# Substitutions at the interface between an antibody Fv and the Rpn1302 Pru domain

The starting design is an antibody Fv modelled against strands and adjoining loops of the Pru domain of Rpn1302, a *Schizosaccharomyces pombe* homolog of the proteasomal ubiquitin receptor ADRM1. All structures and outcomes here are predicted rather than measured, and real binding may differ.

Target: RGKYGLVSVKAGKLQRKPGTNILQADHRKGVIYMQMASDELLHFYWKERARVSREVEDDYIIFPEEAEFIKIDECTTGRVYALKFKSSSQIHFYWMQEYSDEKDKETASLINQLIADP

Starting design: VH: QVQLVQSGAEVKKPGSSVKVSCKASGYGFNLHTISWVRQAPGQGLEWIGGIDPKKGKTNYNAKFQGRVTITVDKSTTTAYMELSSLRSEDTAVYFCARQAIGGFDNLLLVWGQGTTVTVSS VL: DIQMTQSPSSLSASVGDRVTITCKASQSIGTALAWYQQKPGKAPKFLIYAASKLMSGVPDRFSGSGSGTDFTLTISSLQPEDFATYFCQQYDSLPITFGQGTKLEIK

The two are predicted to dock like this:
């Protein structure tokens, strides 16, 4: 078990501007991490990492095979990913904040492996 | 552990109101919707409505619209359901339940123990 | 609103029996169906999500199947602790709606 559970990656959030395809960055430094919680379900968390005591801000329960973590190739930065739910219209956008992008694909693959078989 | 603990049984006269509490613990209260469901004696389950504690946004079953108010107190991590203009058919066990947020937003994962409300004519 | 219709409303069976309970939705809900077990005086206990996927700790004698409008819950070999009322719930859209329940009694 790592510091933040099964997987973690430094990432910020983006929000889609209503009625458009424009994504606006939340400039805060954050972390995505995933754990099997006490409810025995896989949780996808986001929190701000600027303060040690920052509470979890987002907590999504992911059932096996019911979501994907996919790269958004339309974004010019090349480091934007989405958590997309298969059974709803929910989609949540993230931009990777690790020092280098060299592990972004490996991290996304691990996230998808956890979603498929936690 | 995740727990929802509800207030005790109530006996009410027709025309009055009841307010049931649901104290949540063991998770980030603002992160999950709380729903209310009732069950009349010998009957099935009926969804009353729910509230997103972070934004205060409510959704009500149209059957109860105008008689029900669902609220939260973030400082005590407690949800409330108030049902007014009580009738004998409102006699039921009232449950609170935590919903998932994610692909299955309307699933009711964790349930309180229930609160019996009896409306005697 | 999506109406959920369960059958049968009650069922008598013996320990060791295989039982099947059905649930029909008034419109397609894909696999957005859950099953609950409720014992007298208790809150419902969550058993199955996505029509067929068992919650952790639920015995494998329980199984669910179906998609669209027609769903089944099967208990392959009844145990004494399985005598209860079973409800389906659709979670495809609001309002949340439940089947009326199937009471499973010991014969």
């Amino acid at each position: 078990r790592g510091k933040y559970g099964l997987v973690s990656v430094k990432a910020g959030k983006l929000q889609r501007k209503p009625g458009t395809n424009i994504l606006q960055a939340d400039h805060r430094k954050g972390v995505i991490y995933m754990q099997m919680a006490s409810d025995e379900l896989l949780h996808f968390y986001w929190k701000e990492r600027a303060r040690v005591s920052r509470e979890v801000e987002d907590d999504y329960i992911i059932f096996p095979e019911e979501a994907e973590f996919i790269k958004i190739d339309e974004c010019t930065t090349g480091r934007v990913y989405a958590l997309k739910f298969k059974s709803s219209s929910q989609i949540h956008f993230y931009w990777m904040q690790e020092y280098s992008d060299e592990k972004d694909k490996e991290t996304a693959s691990l996230i998808n492996q956890l979603i498929a078989d936690p | 552990q995740v727990q929802l603990v509800q207030s005790g049984a109530e006996v009410k006269k027709p025309g009055s109101s009841v307010k049931v509490s649901c104290k949540a613990s063991g998770y980030g209260f603002n992160l999950h919707t709380i729903s209310w469901v009732r069950q009349a004696p010998g009957q099935g389950l009926e969804w009353i409505g729910g509230i997103d504690p972070k934004k205060g946004k409510t959704n009500y079953n149209a059957k109860f619209q105008g008689r029900v108010t669902i609220t939260v107190d973030k400082s005590t991590t407690t949800a409330y359901m108030e049902l007014s203009s009580l009738r004998s058919e409102d006699t039921a066990v009232y449950f609170c339940a935590r919903q998932a947020i994610g692909g299955f937003d309307n699933l009711l994962l964790v349930w309180g123990q229930g609160t019996t409300v009896t409306v005697s004519s | 609103d999506i109406q959920m219709t369960q059958s049968p409303s009650s069922l008598s069976a013996s320990v060791g029996d295989r039982v099947t309970i059905t649930c029909k939705a008034s419109q397609s809900i894909g696999t957005a169906l859950a099953w609950y077990q409720q014992k007298p005086g208790k809150a419902p206990k969550f058993l199955i999500y996505a029509a067929s996927k068992l919650m952790s700790g639920v015995p494998d004698r329980f199984s669910g199947s179906g998609s669209g409008t027609d769903f089944t819950l099967t208990i392959s070999s009844l145990q004494p602790e399985d005598f209860a009322t079973y409800f389906c719930q659709q979670y495809d859209s609001l309002p949340i709606t439940f089947g009326q329940g199937t009471k499973l009694e010991i014969k």

Numbering is sequential along each chain. Binder residues are marked VH or VL, and unmarked residues belong to the target.

CDR-H3 occupies the centre of the interface. VH Ile101 pairs its backbone with that of Ile61, while VH Phe104, VH Leu107 and VL Tyr49 gather around Phe63. Polar contacts border this hydrophobic patch: VH His32 hydrogen-bonds to Asp59, and VH Arg98 and VL Lys53 form salt bridges with Asp39 and Glu66, respectively. Each step modifies the current lead, initially this design.

## 1. VH K55Y, VH Q99R and VL D92L

The original residues, in CDR-H2, CDR-H3 and CDR-L3, have no steady contact with the target. Replacing them is predicted to be neutral, and the starting design remains the lead. The new side chains also fail to engage, which probably explains why the changes in charge matter so little.

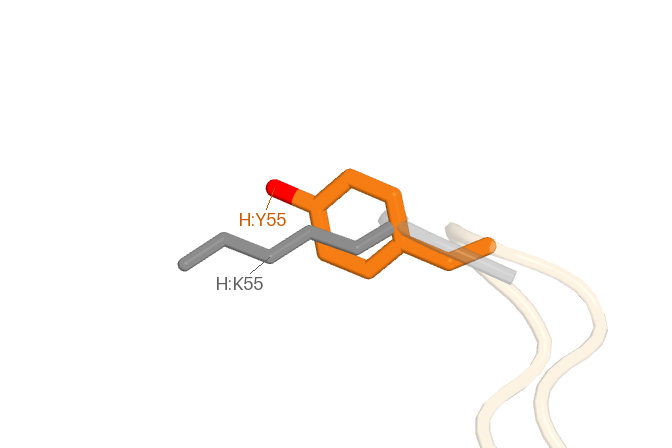
VH K55Y is shown with no target residue near enough to draw; close-ups colour the old side chain gray, the new one orange and target residues blue. Each close-up shows one of several predicted models, with close polar atoms joined by dashes; some don't hold up in repeat predictions, and the text doesn't count them.

## 2. VH H32Q and VH I101Q

VH His32 in CDR-H1 bonds to Asp59 and touches Ile61, while the side chain of VH Ile101 rests on Tyr60. The pair comes out level in the prediction and is not kept. VH Gln32 bonds to both the side chain and backbone of Asp59. VH Gln101 still meets Tyr60 but loses the backbone pairing, a loss that new VH contacts with Ser38 may offset.

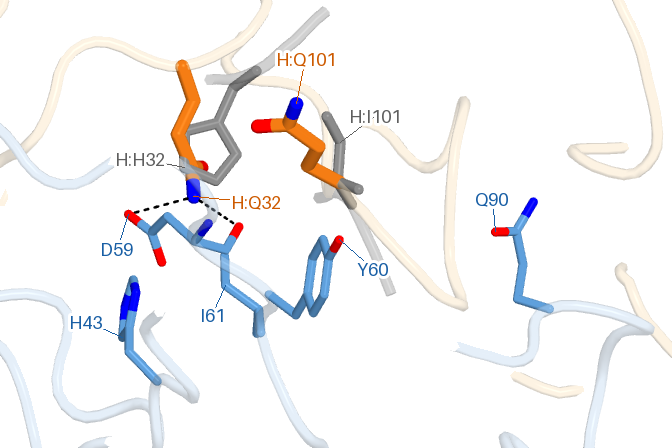
VH H32Q and I101Q are shown with target His43, Asp59, Tyr60, Ile61 and Gln90.

## 3. VH H32W and VH L109M

VH His32 and VH Leu109 of CDR-H3 both touch Ile61, and the histidine also bonds to Asp59. This step is predicted to be deleterious and is discarded. The Fv cannot be placed reliably, so no contacts explain the result. Tryptophan may be too bulky here, but its effect cannot be separated from that of methionine.

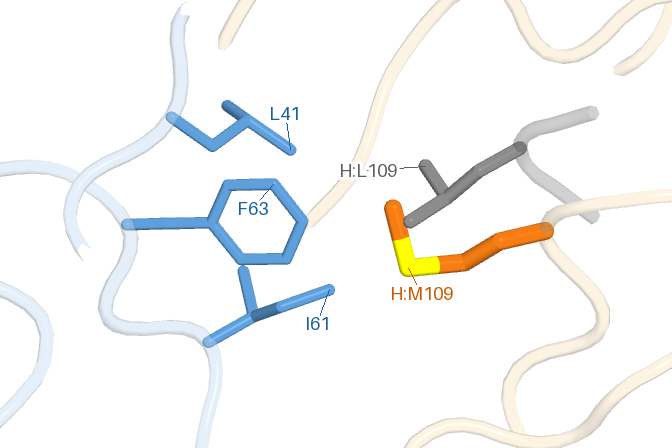
VH L109M is shown with target Leu41, Ile61 and Phe63.

## 4. VH I101D and VH F104S

Within CDR-H3, VH Ile101 lies against Tyr60, and VH Phe104 against Phe63 and Glu66. The prediction is neutral, leaving the lead unchanged. VH Asp101 gives up Tyr60 but preserves the backbone bond to Ile61, and VH Ser104 still reaches Phe63. Backbone pairing needs no particular side chain, which may explain the tolerance at VH position 101.

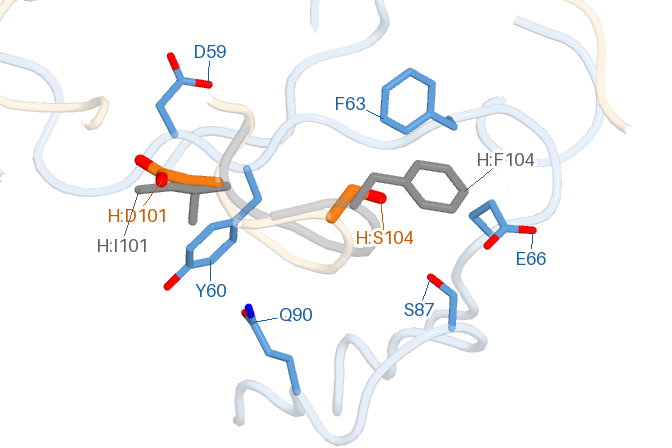
VH I101D and F104S are shown with target Asp59, Tyr60, Phe63, Glu66, Ser87 and Gln90.

## 5. VH G102I, VH F104Y and VH D105E

VH Asp105 and the backbone of VH Gly102 hydrogen-bond to Gln90, flanking VH Phe104 on Phe63 and Glu66. The variant comes out behind in the prediction and is dropped. Its position on the target is uncertain. One possibility is that a branched residue in place of glycine restricts the turn of CDR-H3.

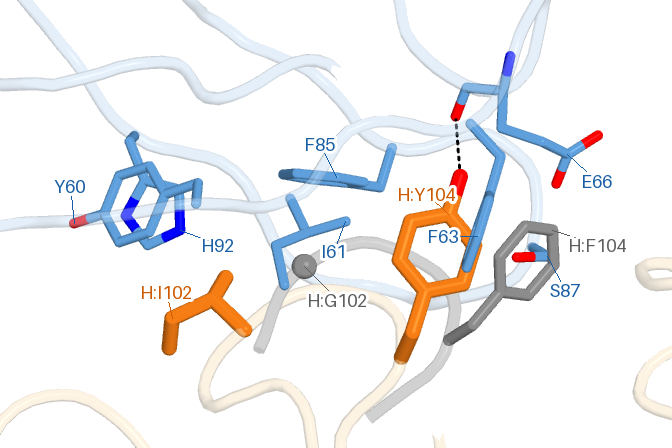
VH F104Y and G102I are shown with target residues including Tyr60, Ile61, Phe63, Glu66 and Phe85.

## 6. VH I101S, VH L109F and VL A32S

The side chains of VH Ile101 and VH Leu109 touch Tyr60 and Ile61, respectively, whereas VL Ala32 in CDR-L1 has no stable partner. Together the substitutions are predicted to be beneficial, and all enter the current lead. VH Ser101 keeps the backbone pairing, VH Phe109 meets Leu41, and VL Ser32 stays off the target. VL Lys53 also gains a salt bridge with Glu65. Altered packing or this charge pair could contribute, but no substitution is isolated.

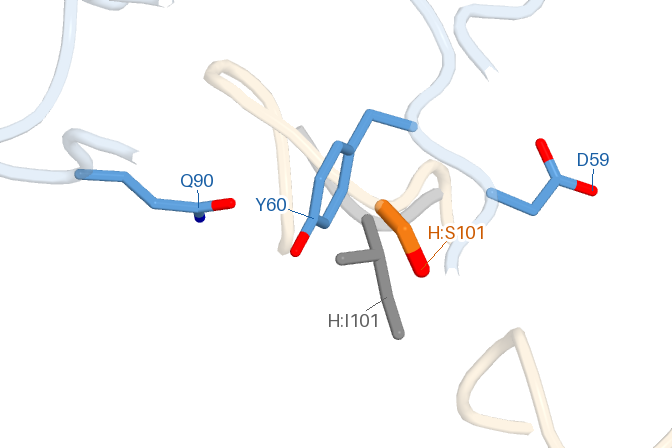
VH I101S is shown with target Asp59, Tyr60 and Gln90.

## 7. VH G103L, VH F104M and VL Y49V

The backbone of VH Gly103 bonds to Ser87. VH Phe104 touches Phe63, Glu66 and Ser87, and the framework residue VL Tyr49 also meets Phe63. The combination is predicted to be strongly deleterious and is rejected. No dependable arrangement emerges, although removing aromatic neighbours of Phe63 while constraining a glycine position could plausibly disrupt the central patch.

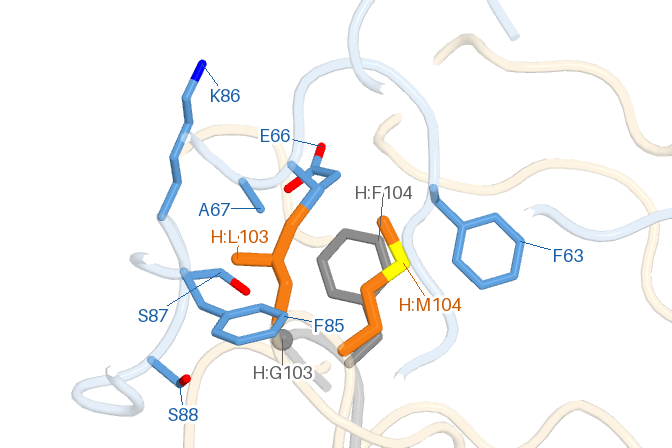
VH G103L and F104M are shown with target residues including Phe63, Glu66, Phe85 and Ser87.

## 8. VH F104Y and VH F109L

VH Phe104 sits among Phe63, Glu66 and Ser87, and VH Phe109 leans on Leu41. This pair comes out ahead in the prediction and is carried forward. VH Tyr104 keeps the ring contacts and adds a backbone hydrogen bond to Glu66, as does VH Gly103. The restored VH Leu109 reaches both Leu41 and Phe63. A better-seated loop may outweigh the lost links from VH Asp105 to Gln90 and VL Lys53 to Glu66. The tyrosine, also present in step 5, is evidently acceptable in this setting.

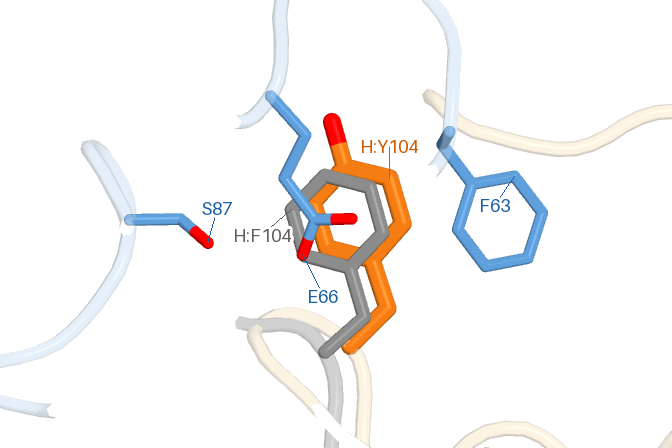
VH F104Y is shown with target Phe63, Glu66 and Ser87.

## 9. VH G28Y and VH S101Q

VH Gly28 in CDR-H1 makes no persistent contact, while VH Ser101 bonds to the backbones of Asp59 and Ile61. The step is predicted to be slightly beneficial, and both substitutions are retained. VH Tyr28 lies against Tyr45 and Val56, and VH Gln101 recovers Tyr60 while keeping the backbone pairing. The added surface may account for the gain, tempered by lost backbone bonds at VH positions 103 and 104.

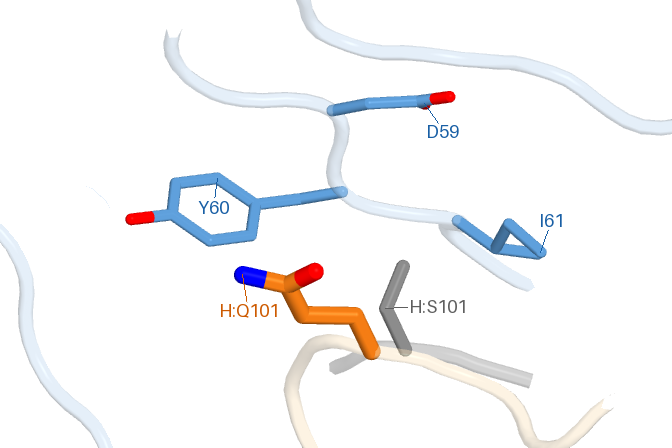
VH S101Q is shown with target Asp59, Tyr60 and Ile61.

## 10. VL K53N and VL M55W

In CDR-L2 of the current lead, VL Lys53 again forms a salt bridge with Glu66, and VL Met55 touches Phe63. The variant comes out even in the prediction and is set aside. VL Asn53 disengages, whereas VL Trp55 spans Leu41 and Phe63. Broader hydrophobic contact may compensate for the missing charge pair.

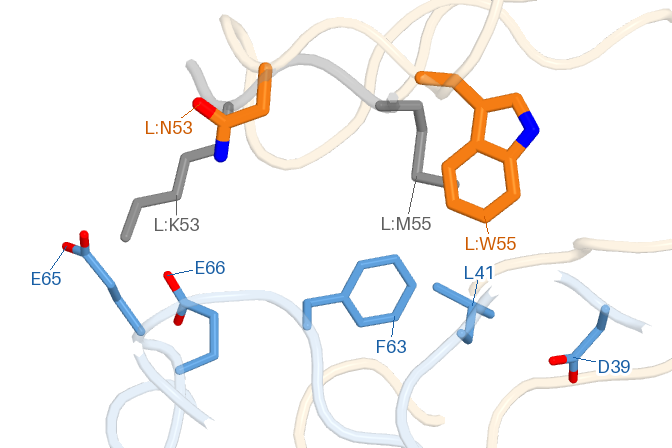
VL M55W and K53N are shown with target Asp39, Leu41, Phe63, Glu65 and Glu66.

## 11. VH D105L and VL K53R

VH Asp105 hydrogen-bonds to Gln90, and VL Lys53 pairs with Glu66. Changing both is predicted to be neutral, so the lead stands. VH Leu105 only grazes Gln90, while VL Arg53 moves its salt bridge to Glu65 and bonds to the backbone of Pro64. The acidic loop seems to offer alternative partners for a positive side chain.

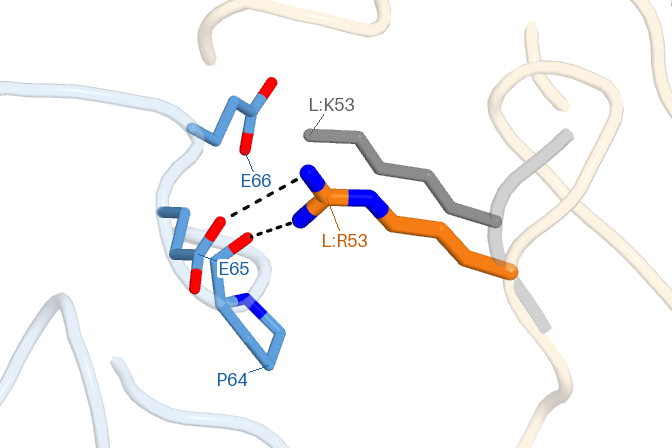
VL K53R is shown with target Pro64, Glu65 and Glu66.

## 12. VH Q101S, VH D105G and VH L109F

The outgoing CDR-H3 side chains contact Tyr60, Gln90 and Phe63, respectively. In the prediction this variant falls behind the current lead, and it is not adopted. VH Ser101 trades Tyr60 for the backbone of Asp59, VH Gly105 loses contact, and VH Phe109 shifts to Leu41 and Ile61. The same serine and phenylalanine were part of the gain in step 6, so the cost may reflect their changed surroundings or extra flexibility from glycine.

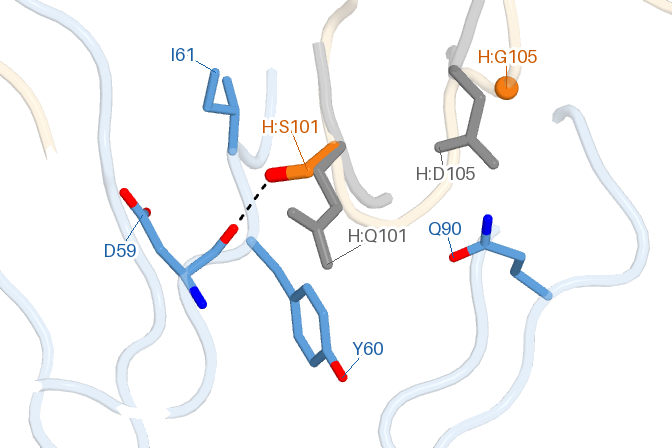
VH Q101S and D105G are shown with target Asp59, Tyr60, Ile61 and Gln90.

## 13. VH G26N, VH L31K and VL Y49W

In CDR-H1, the backbone of VH Gly26 bonds to Ser38, and VH Leu31 lies along Val56 to Asp59. VL Tyr49 touches Phe63 and Glu66. The design comes out far behind in the prediction and is discarded. Yet VH Asn26 keeps its bond, VH Lys31 adds one to the backbone of Glu57, and VL Trp49 extends to Pro64. VH Tyr104 loses its bond to Glu66 and its packing against Ser87, but the contacts do not readily explain so large a decline.

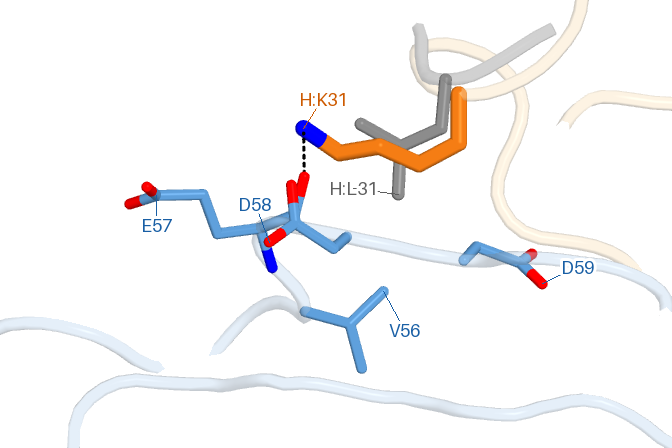
VH L31K is shown with target Val56, Glu57, Asp58 and Asp59.

## 14. VH H32Q and VL K53R

VH His32 bonds to Asp59 and rests against it and Ile61, while VL Lys53 pairs with Glu66. These substitutions are predicted to be deleterious, and the lead is unchanged. VH Gln32 keeps only the hydrogen bond, and VL Arg53 turns to Glu65. Each appeared earlier in a neutral step, so the penalty probably depends on context, perhaps involving the VH contacts lost here at Ser38, Asp39 and Ser87.

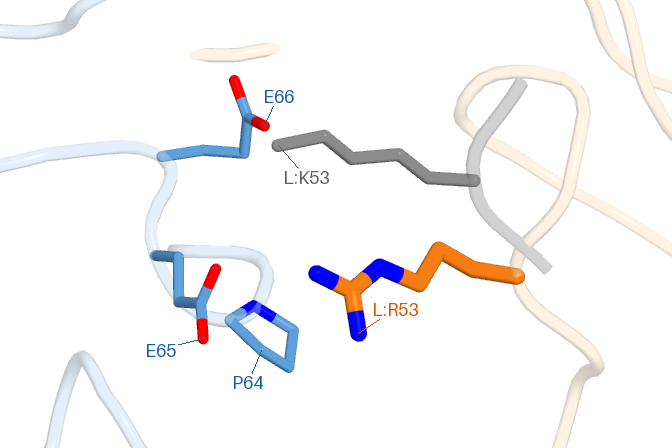
VL K53R is shown with target Pro64, Glu65 and Glu66.

## The final design and what the target favours

The best design is the lead from step 9, which differs from the start by VH G28Y, VH I101Q, VH F104Y and VL A32S. It comes out far ahead of the start in the prediction, with moderate confidence in the modelled interface.

Final design: VH: QVQLVQSGAEVKKPGSSVKVSCKASGYYFNLHTISWVRQAPGQGLEWIGGIDPKKGKTNYNAKFQGRVTITVDKSTTTAYMELSSLRSEDTAVYFCARQAQGGYDNLLLVWGQGTTVTVSS VL: DIQMTQSPSSLSASVGDRVTITCKASQSIGTSLAWYQQKPGKAPKFLIYAASKLMSGVPDRFSGSGSGTDFTLTISSLQPEDFATYFCQQYDSLPITFGQGTKLEIK

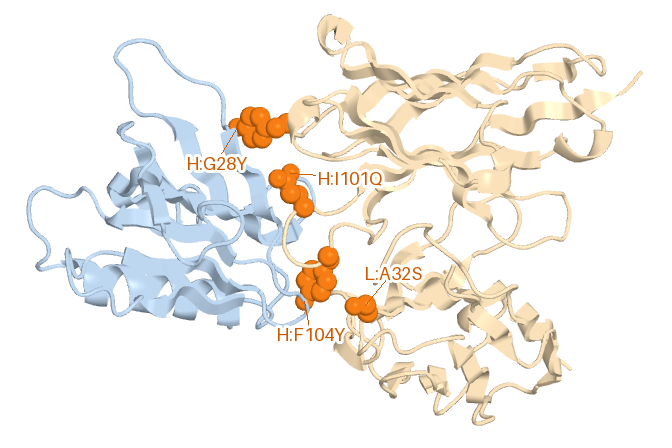
The final complex shows the target in pale blue and the binder in pale orange, with side chains that differ from the start as orange spheres.

The predictions favour a hydrophobic enclosure for Phe63, formed by VH Tyr104, VH Leu107, VH Leu109, VL Phe46, VL Tyr49 and VL Met55. Tyrosine appears to suit VH position 104 because it combines ring packing with hydrogen bonds to Glu66 and Ser87. VH position 101 accepts varied side chains, usually pairing its backbone with Ile61, and glutamine there also reaches Tyr60.

Around this centre, the favoured design places an aromatic ring at VH position 28, leucine at VH position 31 and histidine at VH position 32. VH Arg98 and VL Lys53 complement acidic target residues, although the lysine can be replaced in some combinations.

The predictions argue against combinations that put bulky residues in place of VH Gly102, VH Gly103 or VH His32, or that replace VL Tyr49. Because every step changes several residues, these cautions apply more firmly to the combinations than to any single position.